Reading a minibinder's interface with CcmA, side chain by side chain

The target is the bacterial heme ABC exporter ATP-binding protein CcmA: MYSLSVTNLTKYYSSTLLFKDLSFRLNPGEVLAIIGWNGSGKSTLLRIIAGLVRPSCGRVEMFCKNAPIPKESRRQFIGMAAPALSLYEELTALENMEFFCRVRGIAYDRRNCLNIMERIGLSEQAEKMCRNYSSGMKQRLKLVQAILHNPPLLLLDEPGCNLDSKGMKIVEDIISDQRQFGMAVIASNERREVDYADRVINLSK

The starting minibinder is: SRYPPLTKAQQDFLQRFIAKIMRRAMKREGIPEPRRTPKEVTAAVIKRLNAAGGNPDYWFDLIIDEVALALAQ

The two are predicted to dock like this:
């Protein structure tokens, strides 16, 4: 059983405070929503949890059966989909997924990748270069990237951005599946996405 | 803090990957011969990545930059 613990987390850039003294814990089956206006630090918070940005104060810890997961191996337990994450325009979708796995030391299974792409509605575009993907197709592919290695912690930054109602159903199904074995944190101001969560933290307060 | 060093398997993958990207770009742009081989490009990428602390977020940008230099006319 995996858990996430965030303790007294504070982040500022230069003299500007984004958030202060943030503490919470997540357990399997739990979904947390992070809300707040643009610029309140939602994406920065997700990046800190993912280990991509250092906090100014406080700490982020993950545990497996009460044993701490070493910080250097944490990324293998986390999947992240965010608008700012790069898809490589000159690669096909499958090439992007293999590259992501290989450079992070994550096991890559092409058939599993194609199965997930079928669930997401991208199987017929799997060999198409990402520069030819629509914004909605790119968003769906970022979701594939985030879930491909079955992470116990899923971080979703505005996951429904650029998606129609069919794409929003896919996000809902991903979050529902994640609850069975893991945890999720969703950064969003969209009521439909916030409604997926058990708890809400507002960074604008 | 620094990321773990690339394994031999990751380095081998990177070389095959860069070779593929270079072949594709050469075909698309009509370039008959690169200024540097895929092996040389890979070595340059690894050197720069290590100097940047091994952060995976820099991998693709470094690859694109070095491939562009290797194919520059």
């Amino acid at each position: 059983m995996y858990s996430l613990s965030v303790t007294n987390l504070t982040k500022y850039y230069s003299s500007t405070l984004l958030f202060k003294d943030l503490s919470f814990r997540l357990n399997p089956g739990e979904v947390l929503a992070i809300i707040g206006w643009n610029g309140s630090g939602k994406s920065t918070l997700l990046r800190i949890i993912a280990g991509l940005v250092r906090p100014s104060c406080g700490r982020v810890e993950m545990f497996c059966k009460n044993a701490p997961i070493p910080k250097e191996s944490r990324r293998q337990f986390i999947g992240m989909a965010a608008p700012a994450l790069s898809l490589y325009e000159e690669l096909t979708a499958l090439e992007n997924m293999e590259f992501f796995c290989r450079v992070r030391g994550i096991a890559y299974d092409r058939r599993n990748c194609l199965n997930i792409m079928e669930r997401i509605g991208l199987s017929e575009q799997a060999e198409k270069m990402c520069r030819n993907y629509s914004s909605g197709m790119k968003q769906r592919l970022k979701l594939v990237q985030a879930i491909l290695h079955n992470p116990p912690l899923l971080l979703l930054d505005e996951p429904g951005c650029n998606l129609d109602s069919k794409g929003m159903k896919i996000v809902e199904d991903i979050i529902s599946d994640q609850r069975q074995f893991g945890m999720a944190v969703i950064a969003s101001n969209e009521r439909r996405e916030v409604d997926y969560a058990d708890r809400v933290i507002n960074l604008s307060k | 803090s620094r990321y773990p060093p690339l394994t031999k398997a990751q380095q081998d993958f990177l070389q095959r990957f860069i070779a593929k990207i270079m072949r594709r770009a050469m075909k698309r742009e009509g370039i008959p011969e690169p200024r540097r081989t895929p092996k040389e490009v890979t070595a340059a990428v690894i050197k720069r990545l290590n100097a940047a602390g091994g952060n995976p977020d820099y991998w693709f940008d470094l690859i694109i930059d070095e491939v562009a230099l290797a194919l520059a006319q």

All structures here are computed models, and the binding outcomes are predictions drawn from them rather than measurements.

Is the binder likely to gain or lose affinity with R24L, a substitution in its first helix? It is likely to lose affinity. R24 forms a salt bridge with target E95, hydrogen-bonds to the backbone of target E90 and rests against target M129. Leucine is shorter and cannot make either polar link, and it only grazes the target's E90 and L91. Those missing links probably explain the loss. The starting design remains the incumbent, the best so far and the base for the next round.

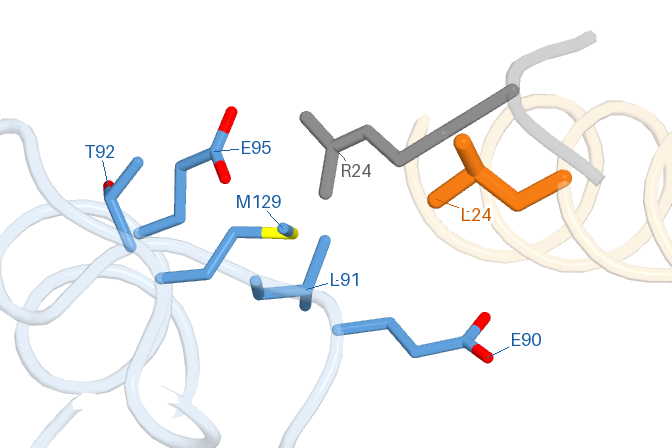
R24L near target E90, L91, E95 and M129, with the old side chain in gray, the new one in orange and target residues in blue. In every panel, a dashed line is a polar contact in that particular model; the discussion ignores those that don't recur across predictions.

Does F60Y, in the third helix, make the binder less sticky? No, it is predicted to become far stickier, and this variant becomes the incumbent. Tyrosine lies against the same target residues as phenylalanine: Y88, L91 and F99. Its hydroxyl may suit a partly exposed site, but the contacts do not explain so large a gain.

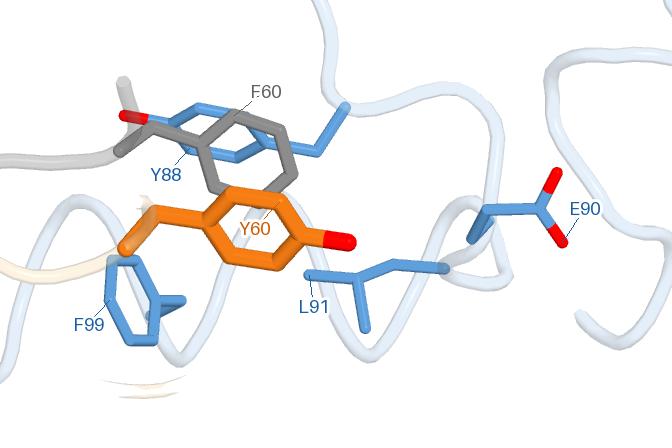
F60Y with target Y88, E90, L91 and F99.

Do R24K and D57P together raise binding? They don't; they lower predicted binding sharply. Lysine keeps the links to target E95 and the E90 backbone, while leaning on target L91 instead of M129. In the third helix, proline gives up the salt bridge from D57 to target R104 and touches target L52. The binder also shifts, and its P56 loses contact with R104. The lost charge pair or proline's constrained backbone could be responsible, but this round cannot separate either from the lysine.

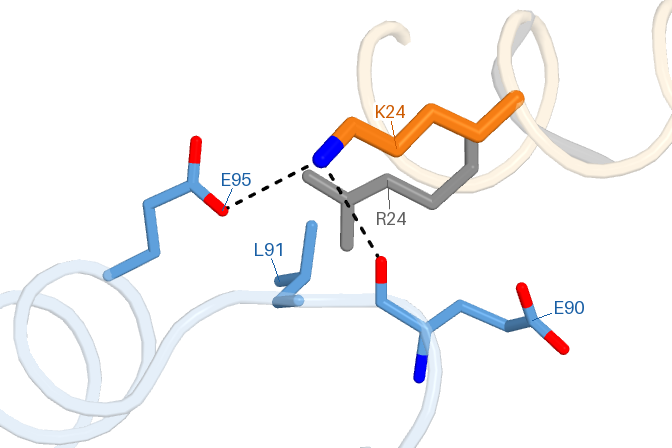
R24K with target E90, L91 and E95, the old binder laid onto the new pose.

With Y60 now in place, is R24L likely to gain or lose affinity? It is likely to lose a great deal. The incumbent's arginine still holds target E95, M129 and the E90 backbone, whereas the leucine variant cannot be placed reliably on the target, so its contacts are unknown. Two losses with the same substitution suggest that R24 is an anchor.

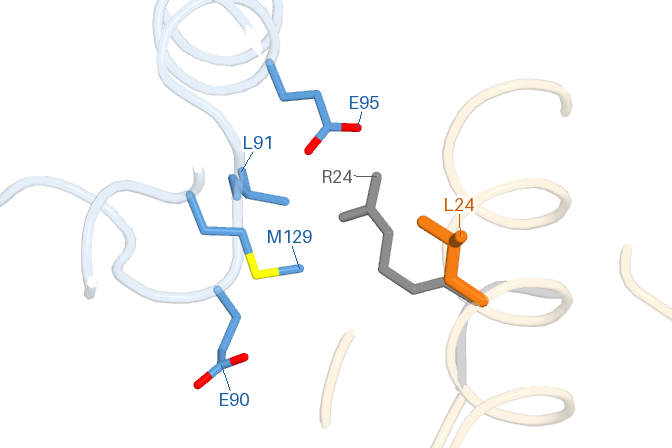
R24L with target E90, L91, E95 and M129, the variant laid onto the earlier design's pose.

With P56I and Y60W, both in the third helix, does the binder become less sticky? Yes, it is predicted to be much less sticky. Isoleucine keeps proline's contacts with target V103 and R104. Tryptophan still meets target Y88 and L91 but loses F99. The larger ring may fit poorly, though replacing proline could also alter the local backbone.

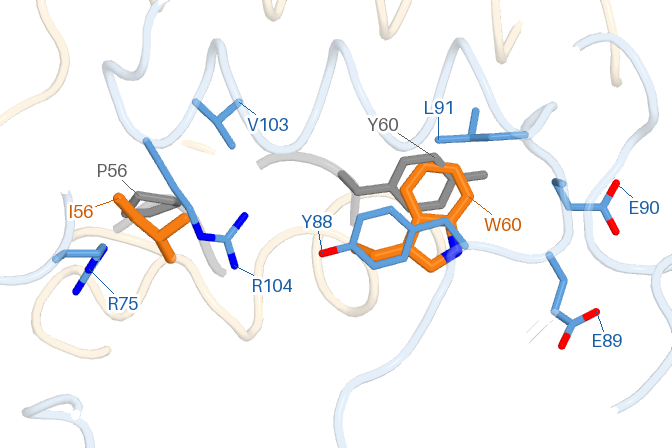
Y60W and P56I with target residues including Y88, L91, V103 and R104.

Does K20R, in the first helix, raise binding? It doesn't; predicted binding is about flat, and the incumbent keeps its lysine. Both side chains form a salt bridge with target E95, so either way of presenting a positive charge seems to serve.

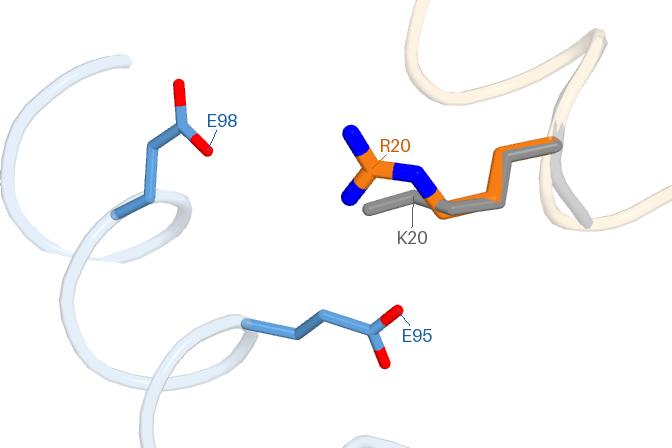
K20R with target E95 and E98.

Is a Y60R variant likely to gain or lose affinity? A large loss is likely. Arginine stays against target Y88, reaches S86 and hydrogen-bonds to the backbone of L87, but it leaves the target's hydrophobic L91 and F99. The binder shifts, bringing its L14 against F99 and its K20 against L91. These new contacts apparently cannot make up for swapping an aromatic ring for a flexible, charged chain.

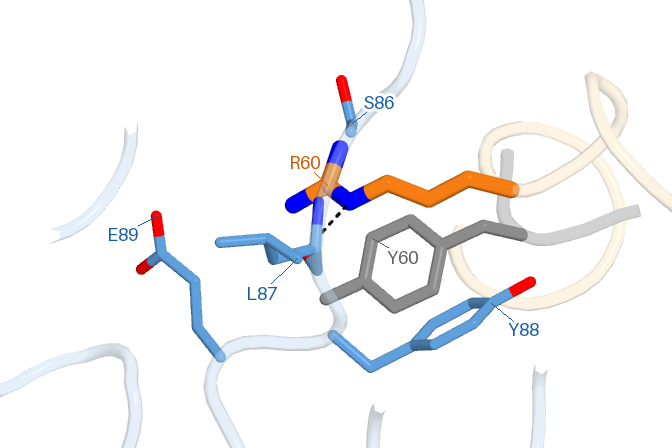
Y60R with target S86, L87, Y88 and E89, the old binder laid onto the new pose.

Does K20N leave the binder less sticky? Yes, less sticky by prediction. Asparagine is short and neutral, and it scarcely reaches target E95, the lysine's salt-bridge partner. Elsewhere, binder D57 switches its salt bridge from target R104 to R75. Taken with the tolerated arginine, this suggests that position 20 needs a long, positive side chain.

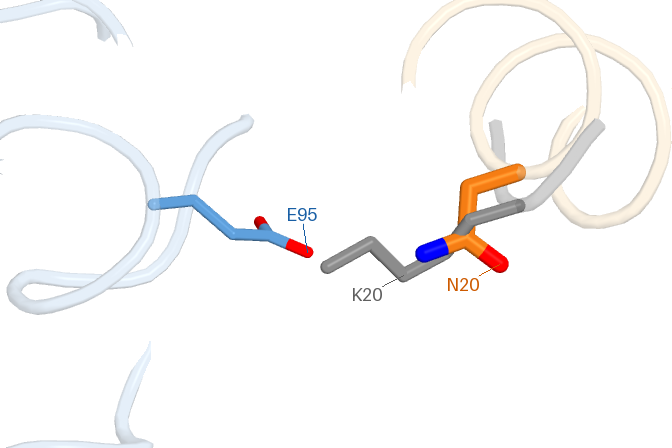
K20N with target E95.

Does pairing Q10R with I63L raise binding? It doesn't; it lowers it in the model. In the first helix, Q10 hydrogen-bonds to the backbone of target R102, while arginine only brushes the target's R102 to G105 stretch, which is already positive. In the third helix, leucine keeps isoleucine's contact with target F99 and adds Y88. The pose shifts, and binder F13 comes off F99. The lost hydrogen bond is a plausible cause, but neither substitution is tested alone.

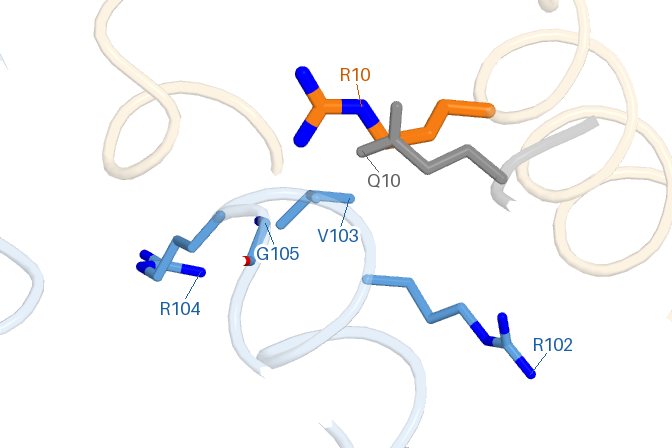
Q10R with target R102, V103, R104 and G105.

Is F17T, in the first helix, likely to gain or lose affinity? It is likely to gain affinity, and T17 joins Y60 in the incumbent. Threonine touches target L91 and F99 just as phenylalanine does, but its neighbors rearrange. Binder L14 now meets F99, binder K20 settles against target L91 and E95, and binder Y60 leaves L91 and F99. The smaller side chain may give the first helix room to sit more snugly.

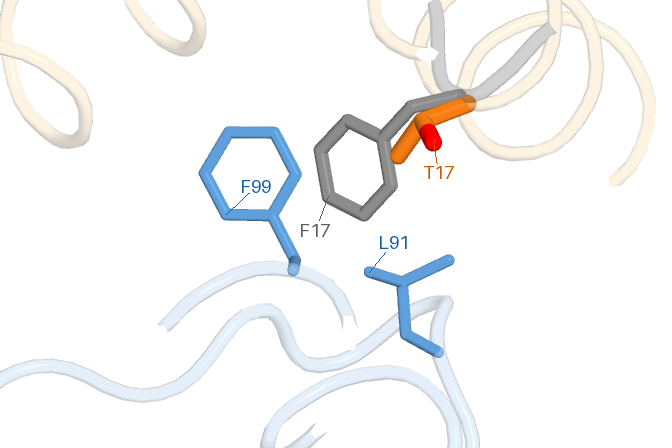
F17T with target L91 and F99, the old binder laid onto the new pose.

With R28L, further along the first helix, does the binder become less sticky? Yes, it is expected to. R28 forms a salt bridge with target E90 while lying against the like-charged target R131. Leucine keeps the R131 contact and removes the possible repulsion, but it also removes the salt bridge, which appears to matter more.

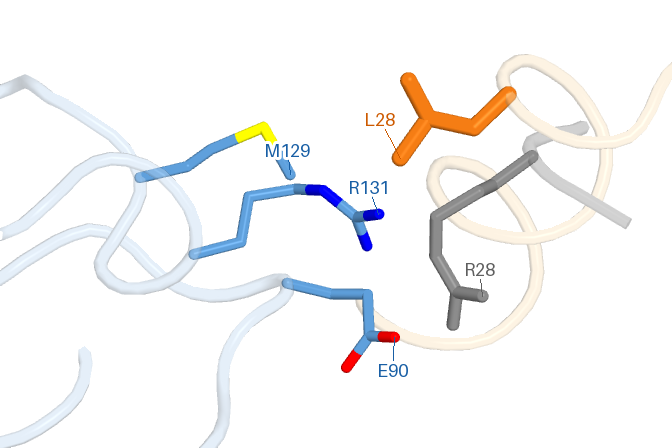
R28L with target E90, M129 and R131.

Does F13S raise binding? It doesn't; predicted binding falls. From the first helix, the F13 ring spreads across target E98, F99 and R102, and serine reaches only R102. Binder Q10 gains a hydrogen bond to the backbone of target V103, but that seems too little to replace the broad surface the ring covers.

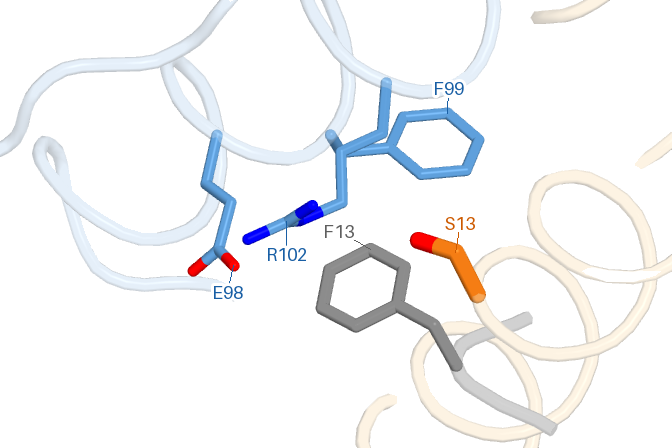
F13S with target E98, F99 and R102.

Is a variant with I21S and Y60R likely to gain or lose affinity? It is likely to lose heavily. In the first helix, I21 nestles among target Y88, E90 and L91, while serine keeps only Y88, to which it hydrogen-bonds. The incumbent's Y60 lies along target S86, L87 and Y88. Arginine there leaves Y88, touches target F99 and hydrogen-bonds to target Q145 and the S86 backbone. New polar links seem a poor trade for the lost packing. That agrees with Y60R alone, though the serine's share is unknown.

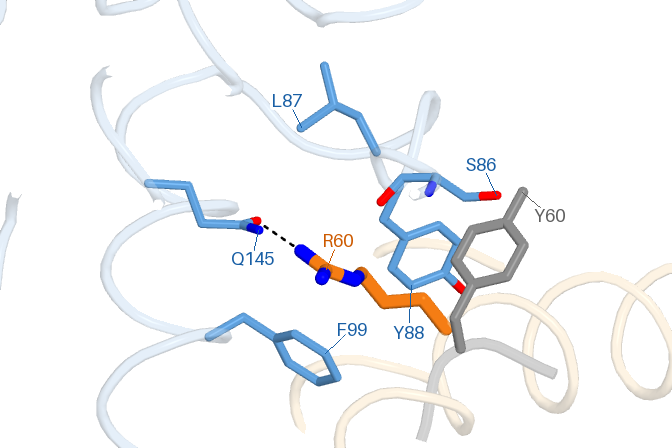
Y60R with target S86, L87, Y88, F99 and Q145.

Do W59L and I64M, both in the third helix, make the binder less sticky? No, it is predicted to become stickier, and both pass into the incumbent. W59 touches target F99 and V103, and its backbone hydrogen-bonds to target Y88. Leucine retains just the V103 contact. Methionine, like the isoleucine before it, rests on Y88, and binder P56 gains contact with V103. Less bulk at 59 or more flexibility at 64 might ease the fit, but the contacts offer no clear explanation, and neither substitution can take the credit alone.

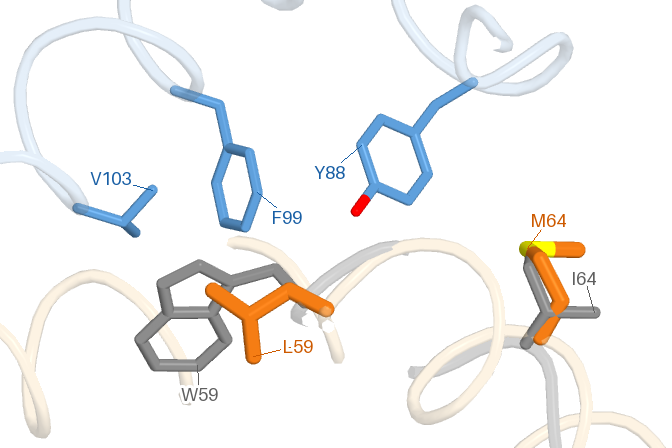
W59L and I64M with target Y88, F99 and V103.

Do Q10D and I21K raise binding? They don't; they lower computed binding greatly. Aspartate lacks glutamine's reach and its hydrogen-bond donor, and it loses the bond to the backbone of target R102. Lysine stays against target Y88 and E90, even forming a salt bridge with E90, but gives up isoleucine's contact with target L91. The backbone of binder Y60 also loses its hydrogen bond to Y88. Both new charges complement nearby target residues, so matching charge appears insufficient when the fit suffers.

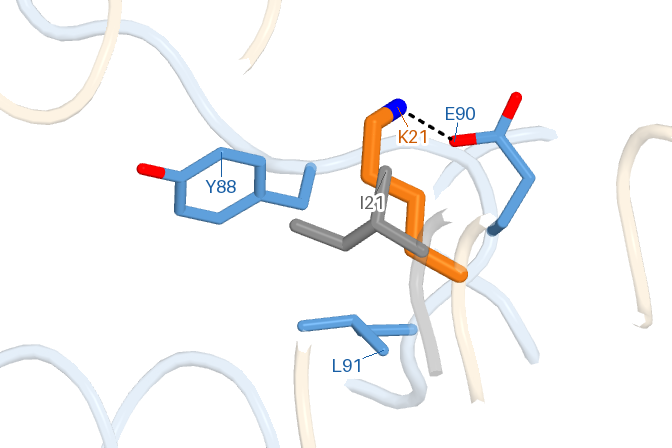
I21K with target Y88, E90 and L91.

Is R23D likely to gain or lose affinity? Likely neither; affinity probably holds, and the incumbent stays. Although this first-helix position is next to binder R24, neither arginine nor aspartate makes lasting contact with the target, which is presumably why reversing the charge matters so little.

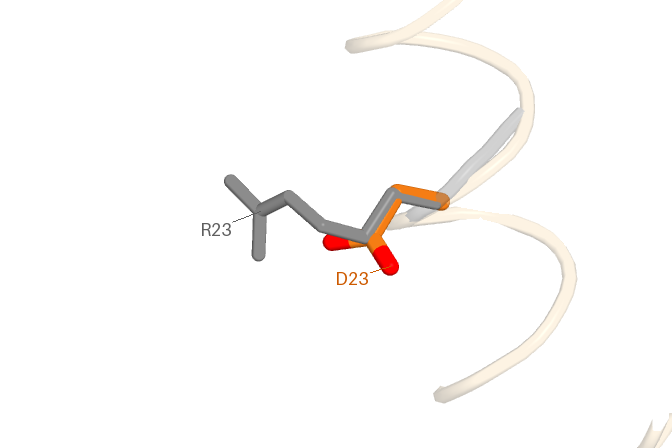
R23D, with no target residue close enough to be drawn.

The best design of the series carries F17T, W59L, F60Y and I64M. It is predicted to bind far better than the starting design, and its interface is modeled with confidence.

Its sequence is: SRYPPLTKAQQDFLQRTIAKIMRRAMKREGIPEPRRTPKEVTAAVIKRLNAAGGNPDYLYDLIMDEVALALAQ

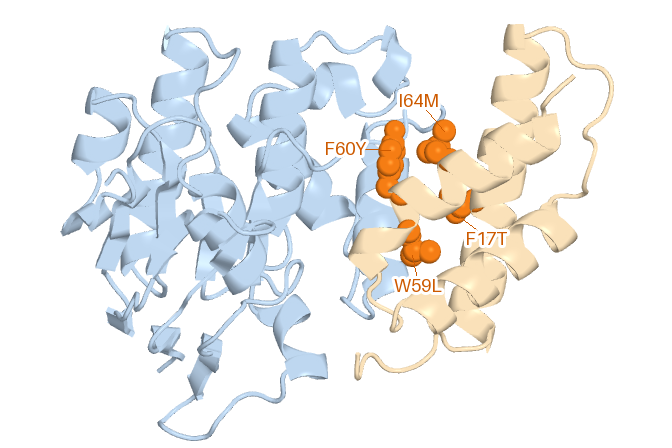
The whole final complex, with the target in pale blue, the binder in pale orange and the side chains that differ from the start as orange spheres.

So what does CcmA want from a binder? The predictions favor two helices covering the target's Y88, L91, F99 and V103 with side chains of well-matched size. On the binder, that means phenylalanine over serine at 13, compact threonine over phenylalanine at 17, and above all tyrosine at 60, which fares far better than phenylalanine or arginine. Leucine at 59 and methionine at 64 are favored as a pair. Hydrophobic isoleucine at 21 looks worth keeping, though it is only ever replaced alongside another substitution.

Around that patch, the predictions favor long, positive side chains facing the target's acidic E90 and E95: arginine at binder positions 24 and 28, and lysine or arginine at 20. On the target's basic side, binder Q10 bonds to the R102 backbone and binder D57 pairs with R104, with support again coming only from paired substitutions. The changes to avoid are neutral residues in place of the salt bridges to E90 and E95, and polar or charged replacements that give up the packing at 13, 60 and probably 21, even when they bring new hydrogen bonds.